# Fitting a minibinder to replication initiator protein A

The surface covered by this binder is largely helical, lined with aromatic and aliphatic side chains and bordered by polar loops. It belongs to replication initiator protein A from Bacillota, and the binder met it with three helices in a 68-residue chain.

Target sequence: MQNKEYEGNFYKLYLFLFYDEDFSNLSVNAKLMYTLLSDKNDLSKQTAEQGNTQFFDEKNRLYSIYSNKDLATDLKINIKSVPRIKKQLKEKGLLVEERQGLGLPNRIYPKQPYTDGFIYKYDTSKWFLLPKNIFAYKYYNELDNQAKIFYSILYNTFRYSEKKDNI

Starting binder: DDDDIIDALIEKVRRLIKGIVKSRRKGKDSDEAVQEELLSLARALLTILRKSGNSEEFRRKFAEENSQ

A model of the two together, with the target as the first chain:
Amino acid sequence: MQNKEYEGNFYKLYLFLFYDEDFSNLSVNAKLMYTLLSDKNDLSKQTAEQGNTQFFDEKNRLYSIYSNKDLATDLKINIKSVPRIKKQLKEKGLLVEERQGLGLPNRIYPKQPYTDGFIYKYDTSKWFLLPKNIFAYKYYNELDNQAKIFYSILYNTFRYSEKKDNI
Amino acid sequence: DDDDIIDALIEKVRRLIKGIVKSRRKGKDSDEAVQEELLSLARALLTILRKSGNSEEFRRKFAEENSQ
Repeated sequence: MQNKEYEGNFYKLYLFLFYDEDFSNLSVNAKLMYTLLSDKNDLSKQTAEQGNTQFFDEKNRLYSIYSNKDLATDLKINIKSVPRIKKQLKEKGLLVEERQGLGLPNRIYPKQPYTDGFIYKYDTSKWFLLPKNIFAYKYYNELDNQAKIFYSILYNTFRYSEKKDNI
Repeated sequence: DDDDIIDALIEKVRRLIKGIVKSRRKGKDSDEAVQEELLSLARALLTILRKSGNSEEFRRKFAEENSQ
């Protein structure tokens, strides 16, 4: 498992998105959207651990807020694509989104694959780290979304090789 | 065969990354230099795999190998 020193400095690009046949055919943008939504939910969890319960709903479930506009900006996609991509995630059971009405933002609940009592056959606690600092430079912020996934793969391979004794 | 080509590419990538690790251990490469080398590799992979239509399968095989 990843070291704690990398918490908050990386997006978690979960491995099950790539090797599970149920999810491997999700588009690159859907996989990255799930990654971003999961990161926002981790922030809500961190806020709760600091004693602030604003992101708990009436049923004591943790949620986050992530507007379609912000998602489109962060993924560098057309905003009209966001509902279509969210639909892909919802159909796979990876996302629940609840309208609040009254001009209130939707509540976002990213889900792991075995919600609602199903036993999932793959380890959901493994991921490629996608370093957030790659976005600190304008040049890297313009990376194609497929290249971001390749970079995460290469970065993790480098880290693994760096730690082995037989180099 | 596409599987053989992907496996060969994975092995080539692993060897290139081992080379980057060796260069860093000789004390020459900064964190930024390693990032740029990995980015250059990522762009090269995108070009190769997009042209062959093998991006999804490459990512899948790599994820399986790293799930251990």

All structures and outcomes here were computed, and none was confirmed by experiment. Each round edited the current lead, initially the starting binder, and was compared with it.

## Round 1

The binder received threonine in place of Asn66, a helix 3 residue resting against the target's Phe128. Predicted binding was essentially unchanged, so the edit was dropped. Threonine also reached the target's Leu15, to no evident benefit.

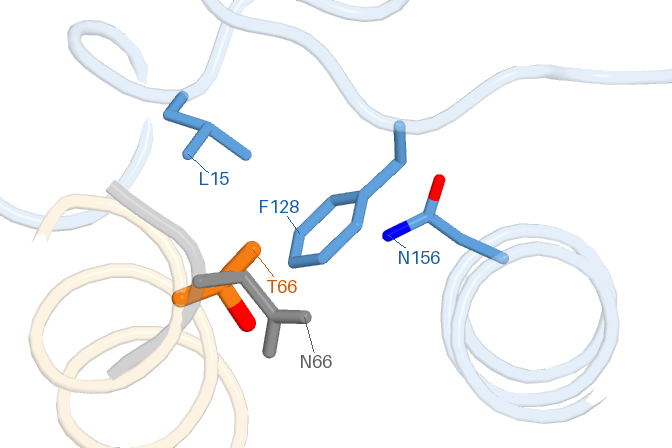
Threonine (orange) in place of Asn66 (gray), with target residues Leu15, Phe128 and Asn156 (blue). The close-ups each come from a single predicted structure, whose polar contacts are dashed; some don't hold up in repeat predictions, and the text doesn't count them.

## Round 2

Next came glutamate in place of Arg60, which lay against the target's Phe18 and Tyr19 from helix 3. This was predicted to diminish binding sharply and was discarded. Glutamate only grazed those rings, suggesting that a shorter, negatively charged side chain covered them poorly.

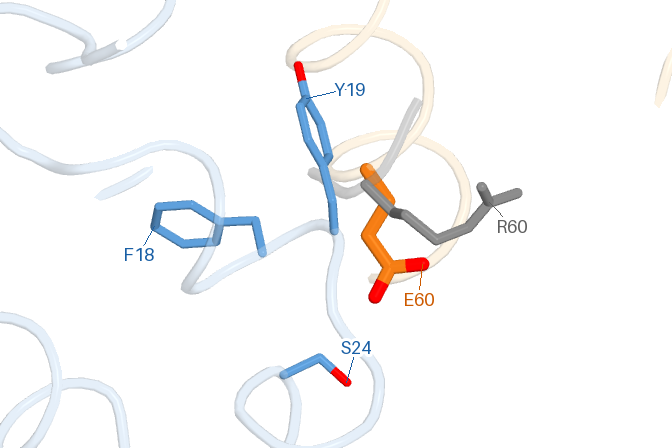
Glutamate in place of Arg60, with target Phe18, Tyr19 and Ser24.

## Round 3

Helix 3 took histidine in place of Phe62, which touched the target's Ile153. The variant was a far poorer predicted binder and was dropped. Histidine kept that contact, reached the target's Phe128 and hydrogen-bonded to its Thr157, but contacts elsewhere were lost. The smaller, more polar ring may have suited this greasy patch badly.

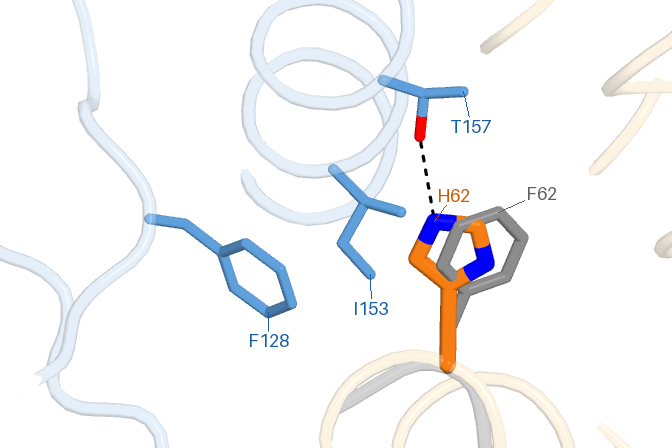
Histidine in place of Phe62, with target Phe128, Ile153 and Thr157.

## Round 4

On helix 2, alanine went in place of Leu39, a neighbor of the target's Tyr140. The edit was predicted to boost binding, and this design became the current lead. Alanine sat against the target's Leu143 and Tyr151 instead, perhaps because a compact side chain let the helix settle more comfortably.

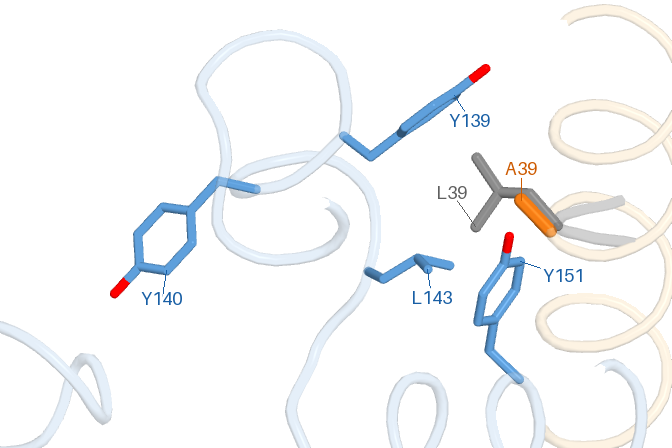
Alanine in place of Leu39, with target Tyr139, Tyr140, Leu143 and Tyr151.

## Round 5

Further along helix 2 came serine in place of Leu46, which touched the target's Gln146, Ala147 and Phe150. The design was predicted to bind more tightly and became the current lead. Serine retained the Ala147 and Phe150 contacts while hydrogen-bonding to Gln146's side chain and backbone. A small polar residue plausibly suited this border of the hydrophobic surface.

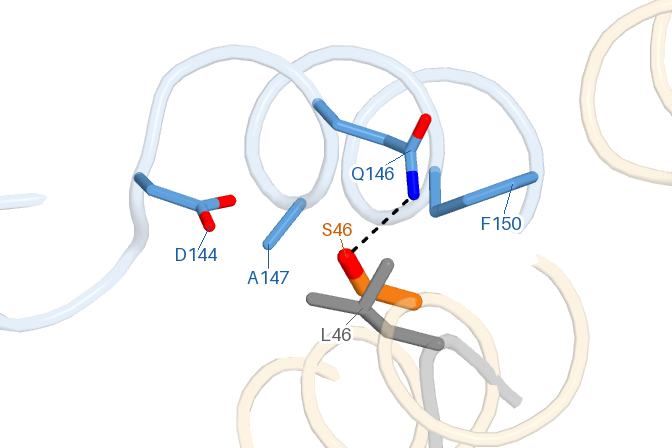
Serine in place of Leu46, with target Asp144, Gln146, Ala147 and Phe150.

## Round 6

This round put phenylalanine in place of Ser55, a helix 3 residue hydrogen-bonded to the target's Gln146. It was expected to reduce affinity greatly and was discarded. The ring touched the target's Val28, Gln146 and Phe150, but the hydrogen bond vanished, as did binder Glu56's bond to target Ser24. Added bulk probably disturbed this corner.

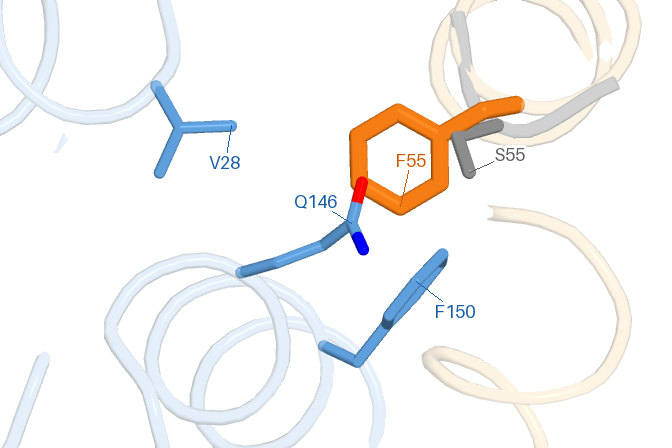
Phenylalanine in place of Ser55, with target Val28, Gln146 and Phe150.

## Round 7

The binder received valine in place of Arg60, still lying against the target's Phe18 and Tyr19. The variant was predicted to bind more weakly and was dropped. Valine lost Tyr19 and scarcely reached Phe18. Since this replacement was uncharged, poor coverage of the rings seemed a likelier common cause than charge alone.

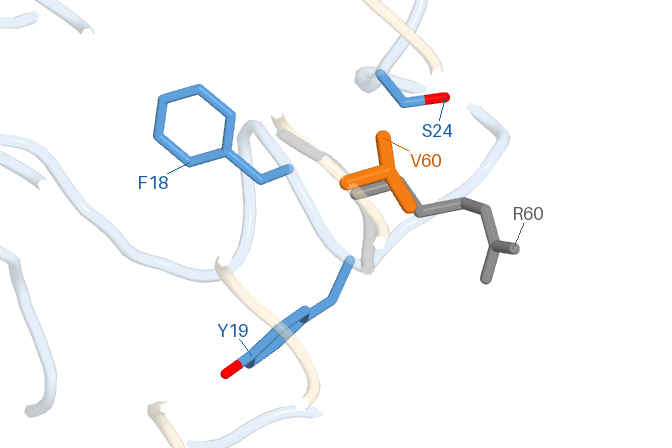
Valine in place of Arg60, with target Phe18, Tyr19 and Ser24.

## Round 8

Helix 3 took isoleucine in place of Ala63, which sat among the target's Phe18, Tyr19 and Phe128. Expected affinity hardly moved, and alanine stayed. Isoleucine additionally reached the target's Ile153, but binder Arg60 lost contact with Phe18, so gains and losses may have canceled.

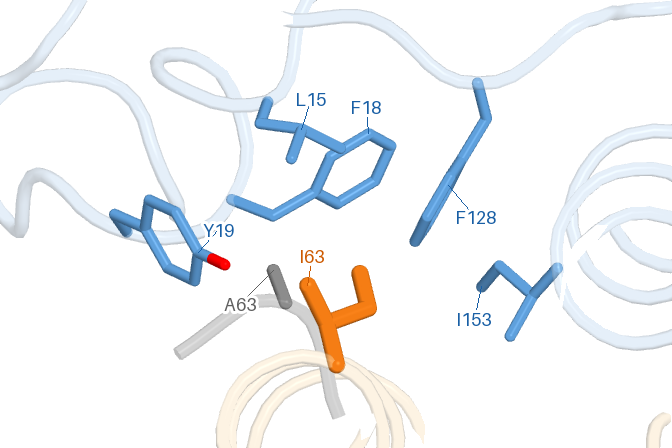
Isoleucine in place of Ala63, with target Leu15, Phe18, Tyr19, Phe128 and Ile153.

## Round 9

Next was tyrosine in place of Phe62, beside the target's Ile153. The variant was a comparable predicted binder and was not kept. Tyrosine made the same contacts as histidine had, including the hydrogen bond to target Thr157. Contacts therefore did not explain their different outcomes; retaining a large six-membered ring may have mattered.

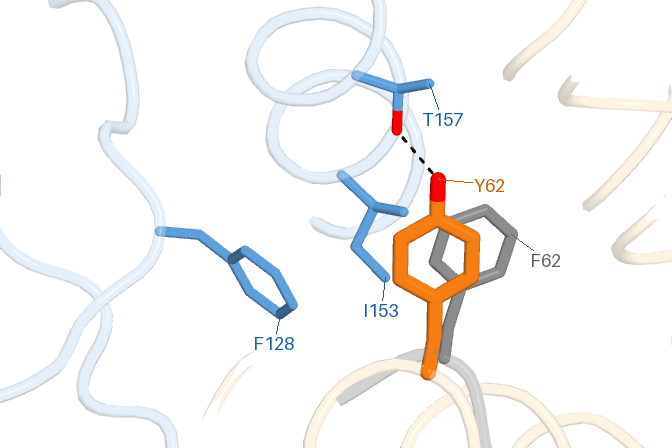
Tyrosine in place of Phe62, with target Phe128, Ile153 and Thr157.

## Round 10

Three edits came together: valine in place of Ile17 on helix 1, serine in place of Arg59 on helix 3, and threonine in place of Asn66. On the target, Ile17 had touched Leu154, Thr157 and Phe158; Arg59 had touched Phe18, Ile149, Phe150 and Ile153; and Asn66 had touched Phe128.

The combination was expected to enhance affinity, and all three entered the current lead. Valine lost Leu154, serine kept only Phe18, and threonine added target Leu15. Binder Ser46 also lost its hydrogen bonds. These mostly sparser contacts did not explain the gain, and no single edit could be credited.

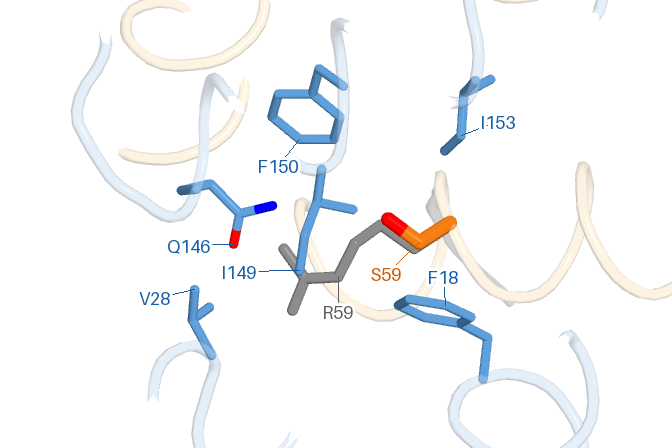
Serine in place of Arg59, with target Phe18, Ile149, Phe150 and Ile153.

## Round 11

This round combined arginine in place of Ala42, isoleucine in place of Leu45 and aspartate in place of Glu56. From helix 2, Ala42 had touched the target's Phe150 and Tyr151, and Leu45 its Phe150 and Leu154. Glu56, on helix 3, had hydrogen-bonded to target Ser24.

The variant was a much poorer predicted binder and was discarded. It could not be placed reliably on the target, leaving its contacts unknown. Crowding a long, charged arginine into alanine's space was a plausible but untested cause.

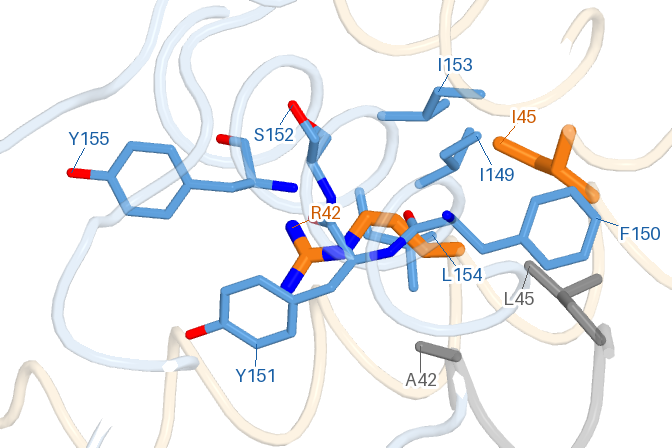
Arginine in place of Ala42 and isoleucine in place of Leu45, overlaid on the current lead's pose beside target Phe150, Tyr151 and Leu154.

## Round 12

Valine went in place of Ala39, which by now touched the target's Tyr139, Leu143 and Tyr151. Predicted binding held steady, and alanine stayed. Valine kept the same partners, suggesting room for a small branched residue, though leucine had fared less well.

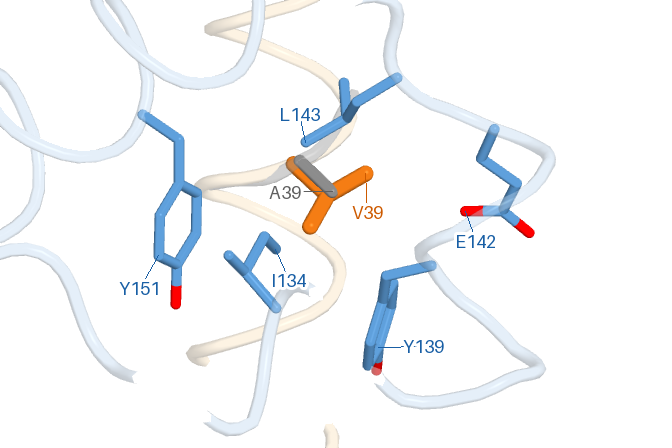
Valine in place of Ala39, with target Tyr139, Leu143 and Tyr151.

## Round 13

The binder received leucine in place of Val21, glutamine in place of Glu56 and glutamine in place of Arg60. On the target, helix 1's Val21 had touched Phe158, Ser161 and Glu162, Glu56 had bonded to Ser24, and Arg60 had covered Phe18 and Tyr19.

The variant was predicted to bind about as tightly and was not kept. Leu21 and Gln60 preserved their predecessors' contacts, while Gln56 lost the hydrogen bond. That bond may have been dispensable, although opposing effects could have been hidden.

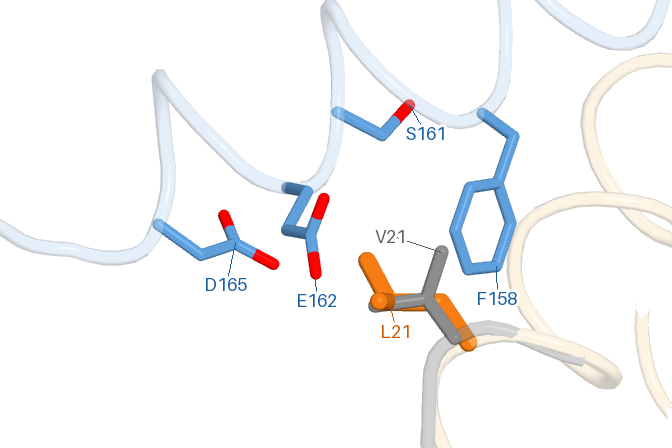
Leucine in place of Val21, with target Phe158, Ser161, Glu162 and Asp165.

## Round 14

Glutamine in place of Arg60, the neighbor of target Phe18 and Tyr19, was then tried alone. Expected affinity remained similar, and arginine stayed. Unlike glutamate or valine, glutamine maintained contact with both rings. Reach without negative charge apparently sufficed here.

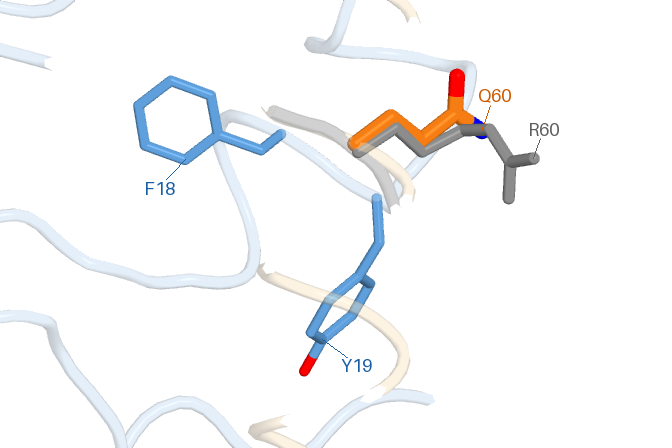
Glutamine in place of Arg60, with target Phe18 and Tyr19.

## Round 15

Helix 2 took isoleucine in place of Arg43, which touched the target's Leu143 and formed a salt bridge with its Glu142. The edit made little difference to predicted binding and was dropped. Isoleucine kept only Leu143, implying that the salt bridge contributed little, as is common where water competes for charges.

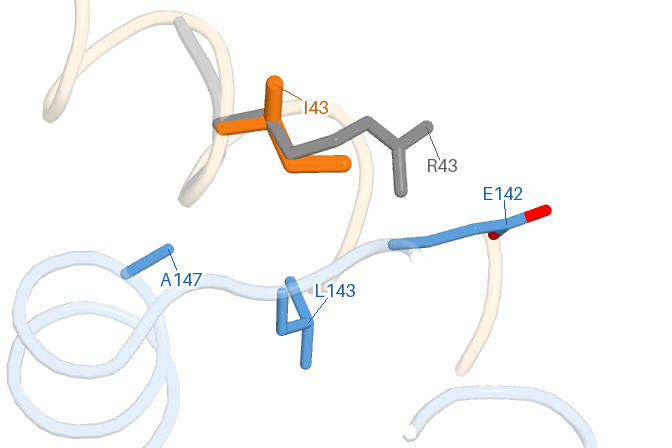
Isoleucine in place of Arg43, with target Glu142, Leu143 and Ala147.

## Round 16

Asparagine in place of Gln35 and isoleucine in place of Leu41, both on helix 2, accompanied glutamine in place of Arg60. On the target, Gln35 had hydrogen-bonded to Asn133 and Tyr139, Leu41 had touched Leu154, and Arg60 had covered Phe18 and Tyr19.

Together they were predicted to diminish binding greatly and were discarded. The shorter asparagine bonded to target Tyr151 instead, isoleucine kept Leu154, and glutamine retained only Phe18. Because Gln60 alone had been tolerated, suspicion fell on the helix 2 edits, without separating them.

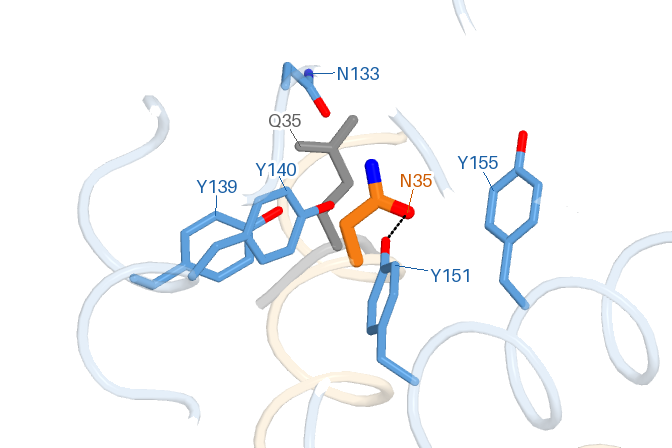
Asparagine in place of Gln35, with target Asn133, Tyr139 and Tyr151.

## Round 17

This round brought tryptophan in place of Ile20 on helix 1, tyrosine in place of Ser59 and valine in place of Arg60. Ile20 had touched the target's Phe158, Ser59 its Phe18, and Arg60 its Phe18 and Tyr19.

The variant was predicted to bind far more weakly and was dropped. Tryptophan kept Phe158, tyrosine added the target's Ile149, Phe150 and Ile153, and valine again only brushed Phe18. Valine probably contributed, given round 7, and the larger rings may have added crowding.

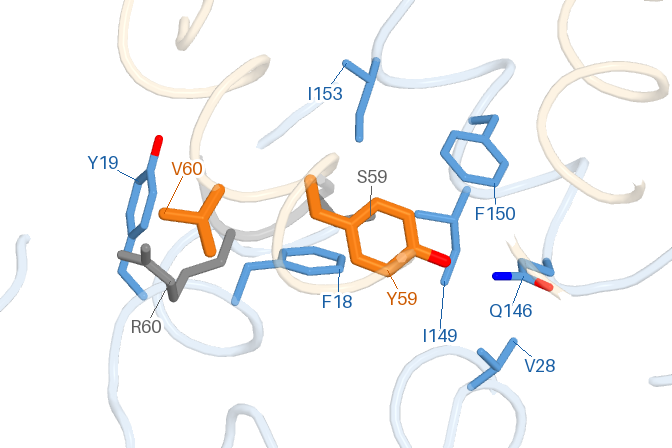
Tyrosine in place of Ser59 and valine in place of Arg60, with target Phe18, Tyr19, Ile149, Phe150 and Ile153.

## The final design

The best design was the lead from round 10, carrying Val17, Ala39, Ser46, Ser59 and Thr66. It was a far better predicted binder than the start, with a confidently modeled interface.

Final binder: DDDDIIDALIEKVRRLVKGIVKSRRKGKDSDEAVQEELASLARALSTILRKSGNSEEFSRKFAEETSQ

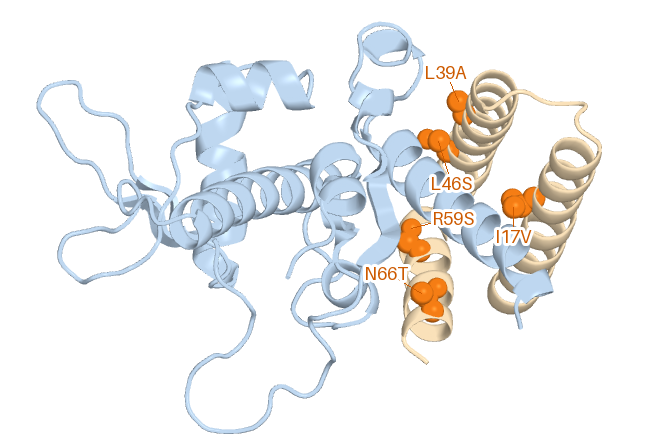
The final complex, with the target pale blue, the binder pale orange and side chains differing from the start as orange spheres.

## What this target wants

The predictions favored hydrophobic coverage of the target's Phe150, Tyr151, Ile153, Leu154 and Phe158. Binder positions 17, 20, 21, 34 and 38 surrounded Phe158, while 41, 42, 45, 49, 58 and 62 covered the rest, although most were never tested individually.

On the binder, the predictions favored alanine or valine at 39, serine over leucine at 46, serine over phenylalanine at 55, arginine or glutamine at 60, and phenylalanine or tyrosine at 62. Positions 43, 63 and 66 tolerated the alternatives tried. Combined edits offered weaker support for keeping Gln35 and small residues at 42 and 59.

The predictions argued against glutamate or valine at 60, histidine at 62, and adding bulk merely to touch more of the target.